The target is an EthD domain-containing protein from Xylariales.

Target sequence: MAKAERVLRLSGTYYRKEGISEKEFHDFLSHRHGVECAKIHAKYDILKYQMAFNASATQALAKSMKLPYQINNHDLEIEYYFKNVDPLLAISADEDFKALHVECEPYVDLTTTTVTLAWIEMYLEDGKLVNINAEGKSLQPSFEELSDIKVADKPVSKYY

Starting minibinder sequence: MRRRRPLRMTPRLRRRLEPLRAFYDRLIAEAREKGRDPEHIIAQAEWFIESTIDSEEEKQQEE

Co-folded model of the target and the binder:
Amino acid sequence: MAKAERVLRLSGTYYRKEGISEKEFHDFLSHRHGVECAKIHAKYDILKYQMAFNASATQALAKSMKLPYQINNHDLEIEYYFKNVDPLLAISADEDFKALHVECEPYVDLTTTTVTLAWIEMYLEDGKLVNINAEGKSLQPSFEELSDIKVADKPVSKYY
Amino acid sequence: MRRRRPLRMTPRLRRRLEPLRAFYDRLIAEAREKGRDPEHIIAQAEWFIESTIDSEEEKQQEE
């Protein structure tokens, strides 16, 4: 059985803009920004694109469960999955994407953004085991294979 | 392949860069007003501006 292919994930955390209601924030992101950005991402080799809302309702649920952990208080996480950084570089030059990024200014506090770039390892998808063979052994690449990531040198564009 | 020509600051390139500069100037000012270090915002501005310049430079080679 073939080894899993390395997948990278860019994950960003965000707070809503001061003075914006939770509903206004969600309406913009769910019904405008996410839809339009998904169309752009579909033109590039983005594998998956999703938003996670840390809403008052889900925070209330976490509180009522008395989860024994520090609970994060950012409002939103946005996650992108890709095989290499080329789609991110290409999207950075996409005029429609840049316009959508600027369009967020009234709704999202863009001064507090943090990101994580990581490789991901999938083990269960839609309730089914993935990347695990019949003997119950991992099909993930070795740490060395996953760590062998080409870092862009001087030119990041493929263009010429 | 033809020889590479220097990047030209055309009206098209100015129109592409001006909104980004205005946006990031506002964002940097907001960060400073809130007492936040704008270093990461400056880095983001450089990222998007350089990507735009690279894209425009390739477009100019094709013209």

All structures and outcomes here are computed predictions, and none has been tested in the lab.

## Step 1: F23->H

The F23->H variant is predicted to bind more tightly than the starting design. On the binder's first helix, phenylalanine rests against target H101, V102, E105 and L110. Histidine gives up L110 but keeps the others and adds hydrogen bonds to H101 and E105. A ring that can hydrogen-bond seems to suit this partly polar patch, and the variant becomes the working design.

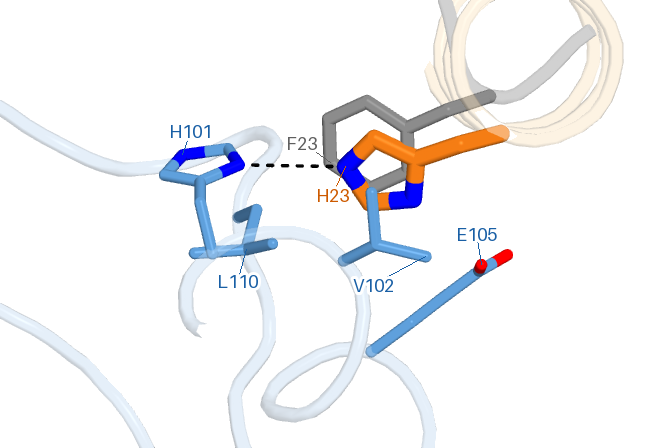
F23->H beside target H101, V102, E105 and L110, with the old side chain gray, the new one orange and target residues blue. Each close-up shows one of several predicted models, with close polar atoms joined by dashes; the text counts only contacts that most of the models share.

## Step 2: Y24->R + I41->V + E50->W

This variant is modelled as roughly equivalent to the working design, which stays. On the second helix, tryptophan settles against target Y159 and Y160, and valine still meets T111. Arginine finds no steady partner, and binder H23 loses its hydrogen bond to target H101, so gains and losses may cancel.

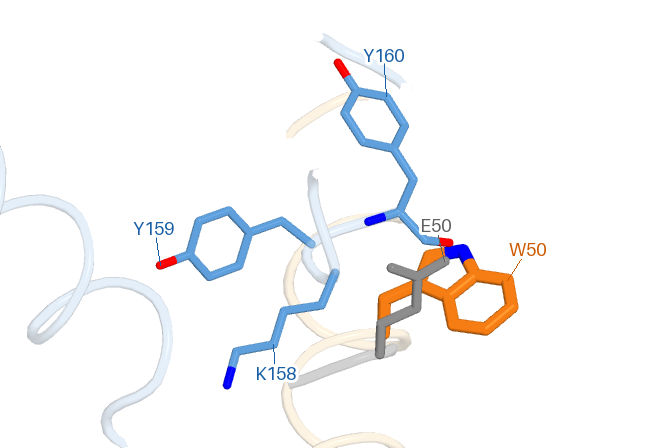
E50->W with target K158, Y159 and Y160.

## Step 3: R26->E + R36->K + E57->M

Predicted affinity drops sharply, and the set is discarded. No reliable pose emerges, leaving only the old contacts as clues. Binder R26 forms a salt bridge with target E105, which glutamate would probably repel. In the binder's loop, R36 engages target D109, T111 and T112, a network lysine may not reproduce.

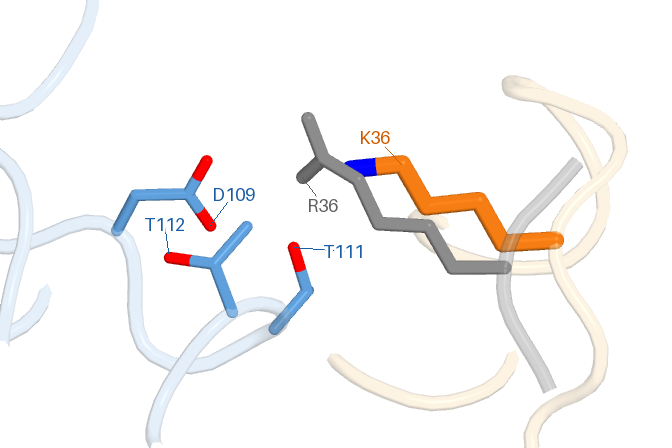
R36->K with target D109, T111 and T112.

## Step 4: W47->Y + S55->N + E57->D

The computed effect of these second-helix replacements is a tighter hold, and all are carried forward. Tyrosine leans on target S92, where tryptophan met L89. Unlike the shorter serine, asparagine hydrogen-bonds to target E95 and the backbone of A93, while position 57 stays out of contact. The new bonds are a plausible cause, though no replacement is tested alone.

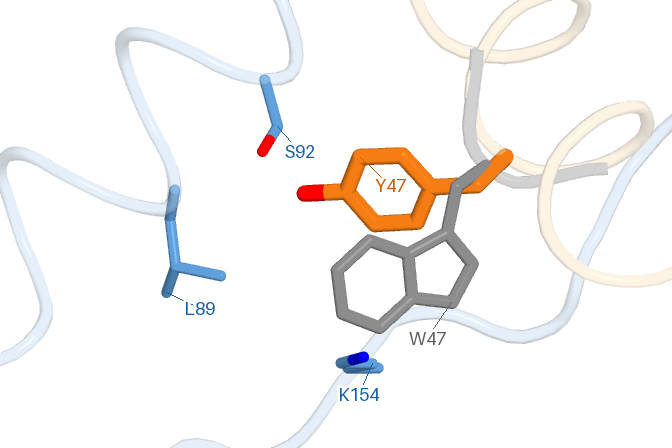
W47->Y with target L89, S92 and K154.

## Step 5: L27->K + K34->N + S51->Y

The complex is predicted to be far weaker than the working design's, with no dependable pose, so the variant is dropped. It removes the leucine against target L110, the lysine paired with D109 and the serine bonded to K98. Tyrosine may also be too bulky for serine's place.

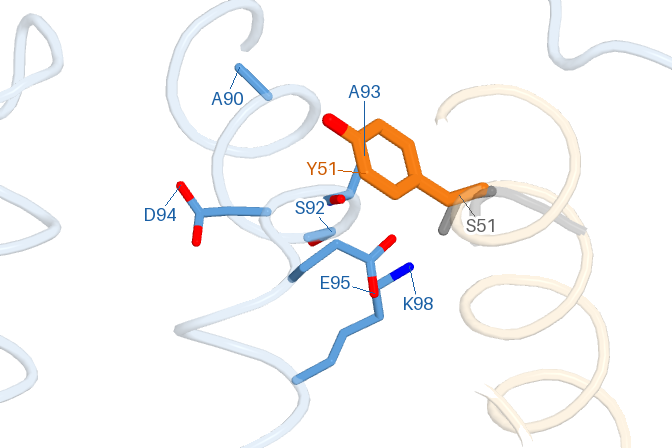
S51->Y laid onto the earlier design's pose, near target S92, A93, E95 and K98.

## Step 6: R21->S + H23->F + E46->K

In the predictions, this variant behaves much like the working design, which is retained. Phenylalanine regains target L110 but forfeits the hydrogen bonds to H101 and E105. Lysine picks up target Y159, and serine makes no lasting contact. Since histidine does better in step 1, the other replacements may be offsetting its loss.

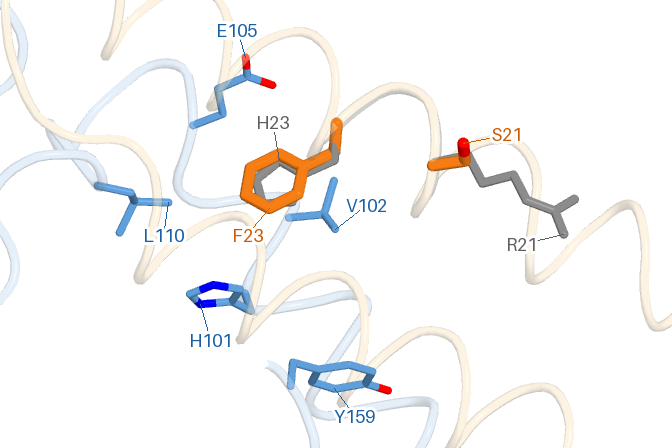
H23->F and R21->S with target H101, V102, E105, L110 and Y159.

## Step 7: R26->L + I41->V + Y47->Q

Predicted affinity stays about the same, and nothing is carried forward. Leucine touches target E105 without the salt bridge, valine only grazes L110 and T111, and glutamine lets go of S92. The contacts don't explain why these losses cost so little.

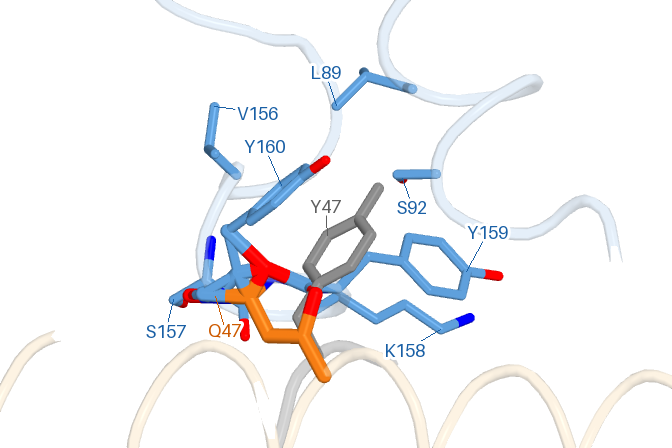
Y47->Q with target L89, S92 and V156 through Y160.

## Step 8: M9->D + H23->Y + I41->L

The modelled hold becomes much looser, and the set is rejected. Tyrosine still hydrogen-bonds to target H101 but no longer to E105, and leucine only brushes T111. Binder position 9 has no steady contact either way. Binder R16 and L20 also lose target E95 and K98, hinting that the first helix sits differently.

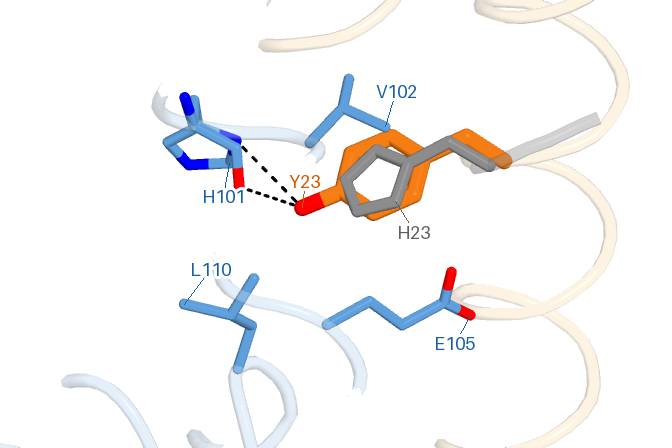
H23->Y with target H101, V102, E105 and L110.

## Step 9: T52->S

The T52->S variant is expected to bind less tightly, so threonine stays on the second helix. Serine preserves the hydrogen bonds to target E95 and K98 but loses the packing against E95. Threonine's extra methyl group probably supplies that snug fit.

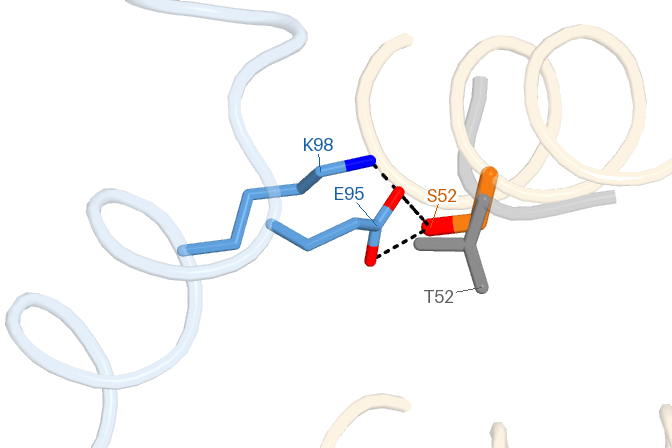
T52->S with target E95 and K98.

## Step 10: L7->N + L27->R + E30->F

This variant is modelled as a severely compromised binder that cannot be placed with confidence, and it is set aside. Arginine puts a charge where leucine met hydrophobic target L110, and phenylalanine cannot keep glutamate's salt bridge to target K17. Either could matter, whereas binder L7 has no steady contact to lose.

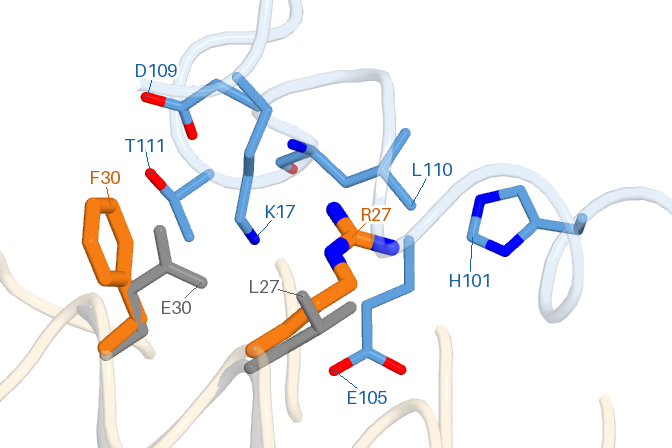
E30->F and L27->R laid onto the earlier design's pose, near target K17, D109, L110 and T111.

## Step 11: L27->Q + F48->I + N55->G

Predicted affinity falls steeply, leaving the working design in place. Glutamine scarcely reaches target L110. Isoleucine keeps target K98 and gains S92, but loses the aromatic ring's contact with H101. Glycine erases the hydrogen bonds to target A93 and E95, so the damage may be spread over both helices.

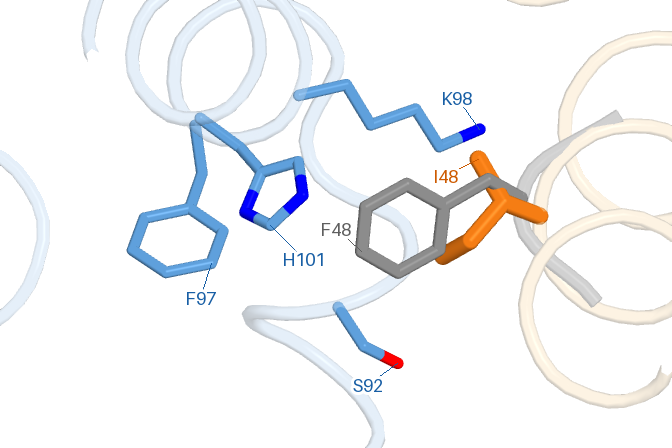
F48->I with target S92, F97, K98 and H101.

## Step 12: S51->I

The predicted effect is a looser hold, and serine is kept. Isoleucine lies against target S92 and A93 but has no hydroxyl to bond with K98. Nearby, binder Q44 and F48 lose their contacts with target H101, suggesting that the larger side chain disturbs the seating of the second helix.

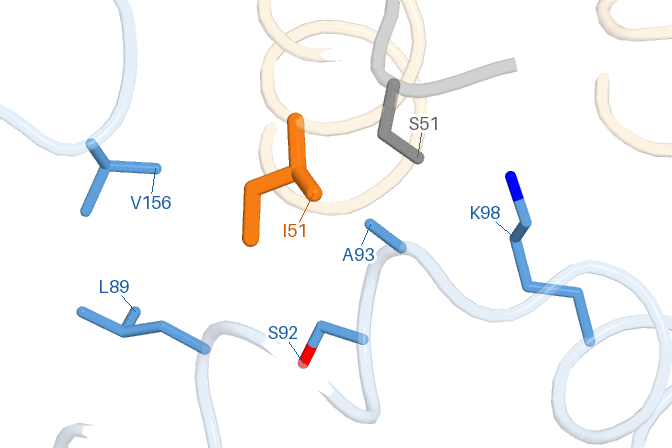
S51->I with target S92, A93 and K98.

## Step 13: Q61->N

The Q61->N variant is predicted to bind about as tightly as the working design and is not adopted. Neither amide makes steady contact with the target from this far end of the second helix, which likely explains the indifference.

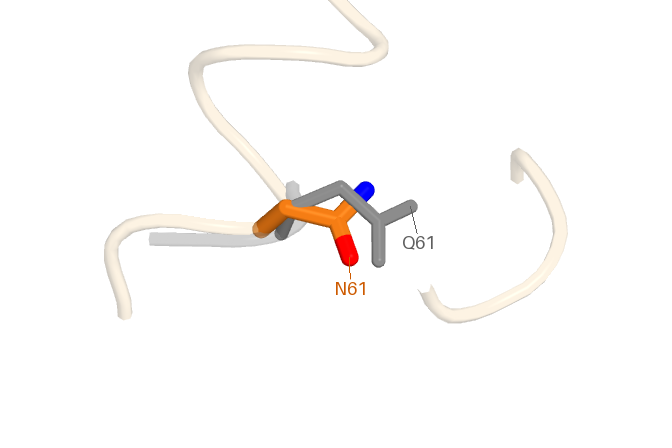
Q61->N, with no target residue close enough to be drawn.

## Step 14: Y24->F + E33->R + E50->A

This variant is modelled as an improved binder and becomes the working design. Phenylalanine sits against target H101, which tyrosine only skimmed. Alanine gives up glutamate's contact with target S157, and position 33 remains without a partner. Closer ring packing may help, but the replacements also make the binder's net charge more positive, and the effects can't be separated.

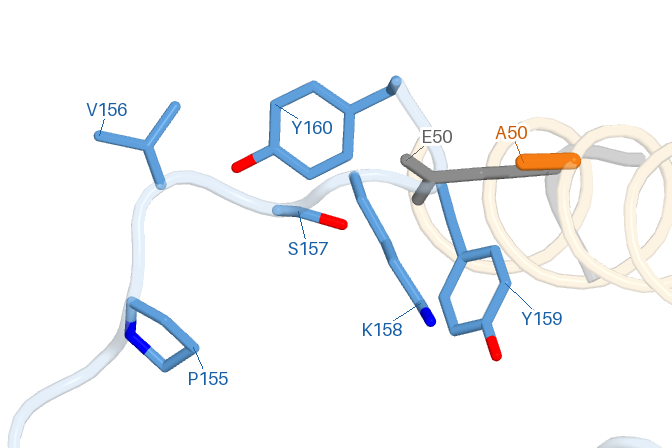
E50->A with target P155 through Y160.

## Step 15: H23->F + E46->Q + F48->W

Predicted affinity goes down, and the set is left behind. Tryptophan preserves position 48's contacts with target K98 and H101, while glutamine stays at the fringe. The likelier cost lies on the first helix, where position 23 loses its hydrogen bonds and binder F24 slips off target H101.

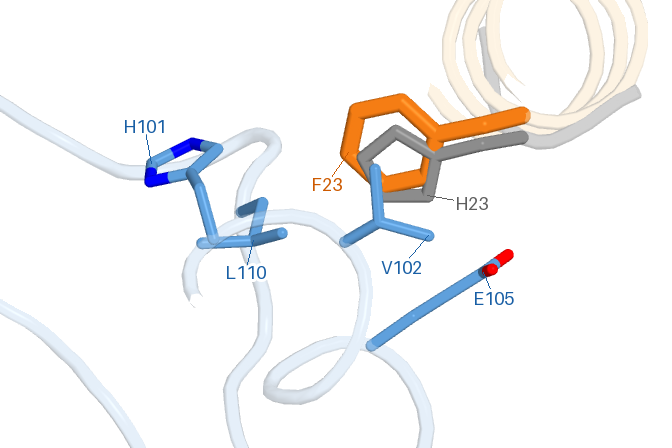
H23->F with target H101, V102, E105 and L110.

## Step 16: H23->Y + F24->T + I41->N

The computed hold is far looser, so the working design stands. Tyrosine again misses the hydrogen bond to target E105, and threonine loses the contact with H101. Asparagine gains a hydrogen bond to the backbone of target L110, apparently too little to compensate.

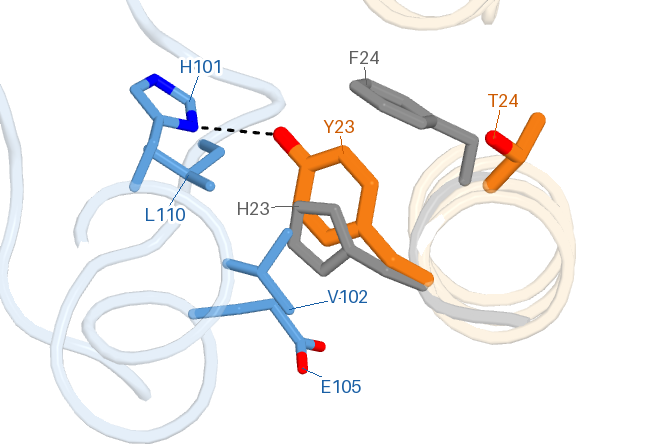
H23->Y and F24->T with target H101, V102, E105 and L110.

## Step 17: L27->S + K34->Q + R36->Q

This complex is predicted to be much weaker, its arrangement is uncertain, and the variant is discarded. Neutral glutamines cannot recreate the salt bridges from binder K34 to target E18 and D109, or from binder R36 to D109. Serine also removes the hydrophobic bulk that met target L110.

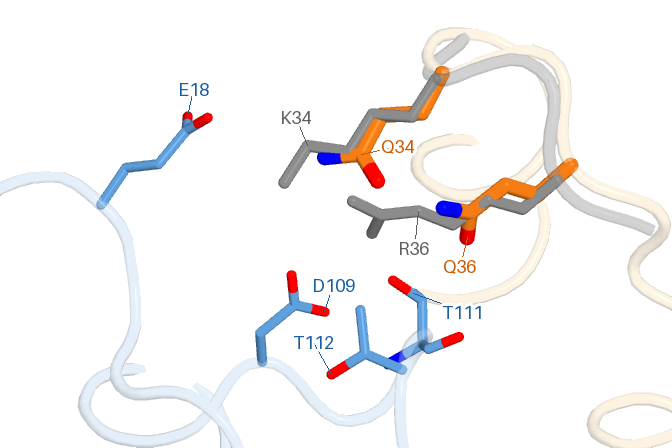
R36->Q and K34->Q laid onto the earlier design's pose, near target E18, D109, T111 and T112.

## What this target wants

The best design comes from step 14. It carries F23->H + Y24->F + E33->R + W47->Y + E50->A + S55->N + E57->D, has a confidently modelled interface, and is predicted to bind far better than the start.

Final sequence: MRRRRPLRMTPRLRRRLEPLRAHFDRLIAEARRKGRDPEHIIAQAEYFIASTIDNEDEKQQEE

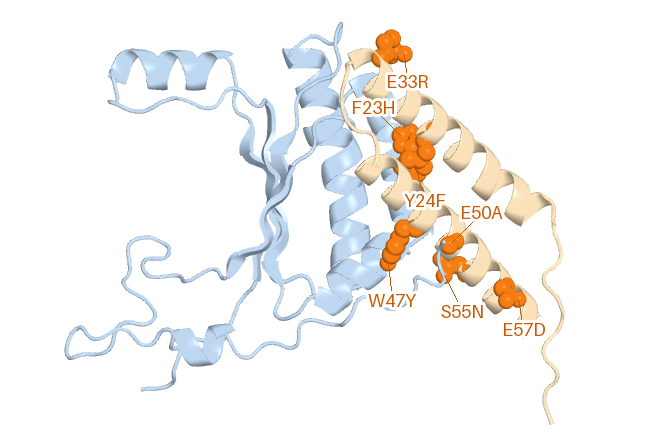
The final complex, with the target pale blue, the binder pale orange and side chains that differ from the start as orange spheres.

On the binder's first helix, the predictions favor histidine at 23, hydrogen-bonding to target H101 and E105. This is the only gain traced to a single replacement. Evidence from combined replacements points to phenylalanine at 24 against target H101 and leucine at 27 against L110. It also supports complementary charges in and near the loop: binder E30 for target K17, and binder K34 and R36 for the acidic patch around target D109.

On the second helix, the predictions favor a small serine at 51 for target K98 and threonine at 52 for E95 and K98. Less directly, they support an aromatic ring at 48 against target K98 and H101, and asparagine at 55 for A93 and E95.

The clearest things to avoid are adding bulk at binder position 51 and trimming the methyl group at 52. Every variant with a polar or charged residue at 27, tyrosine at 23, or a replacement of K34 or R36 is also predicted to bind far worse, though each carries other changes that may share the blame.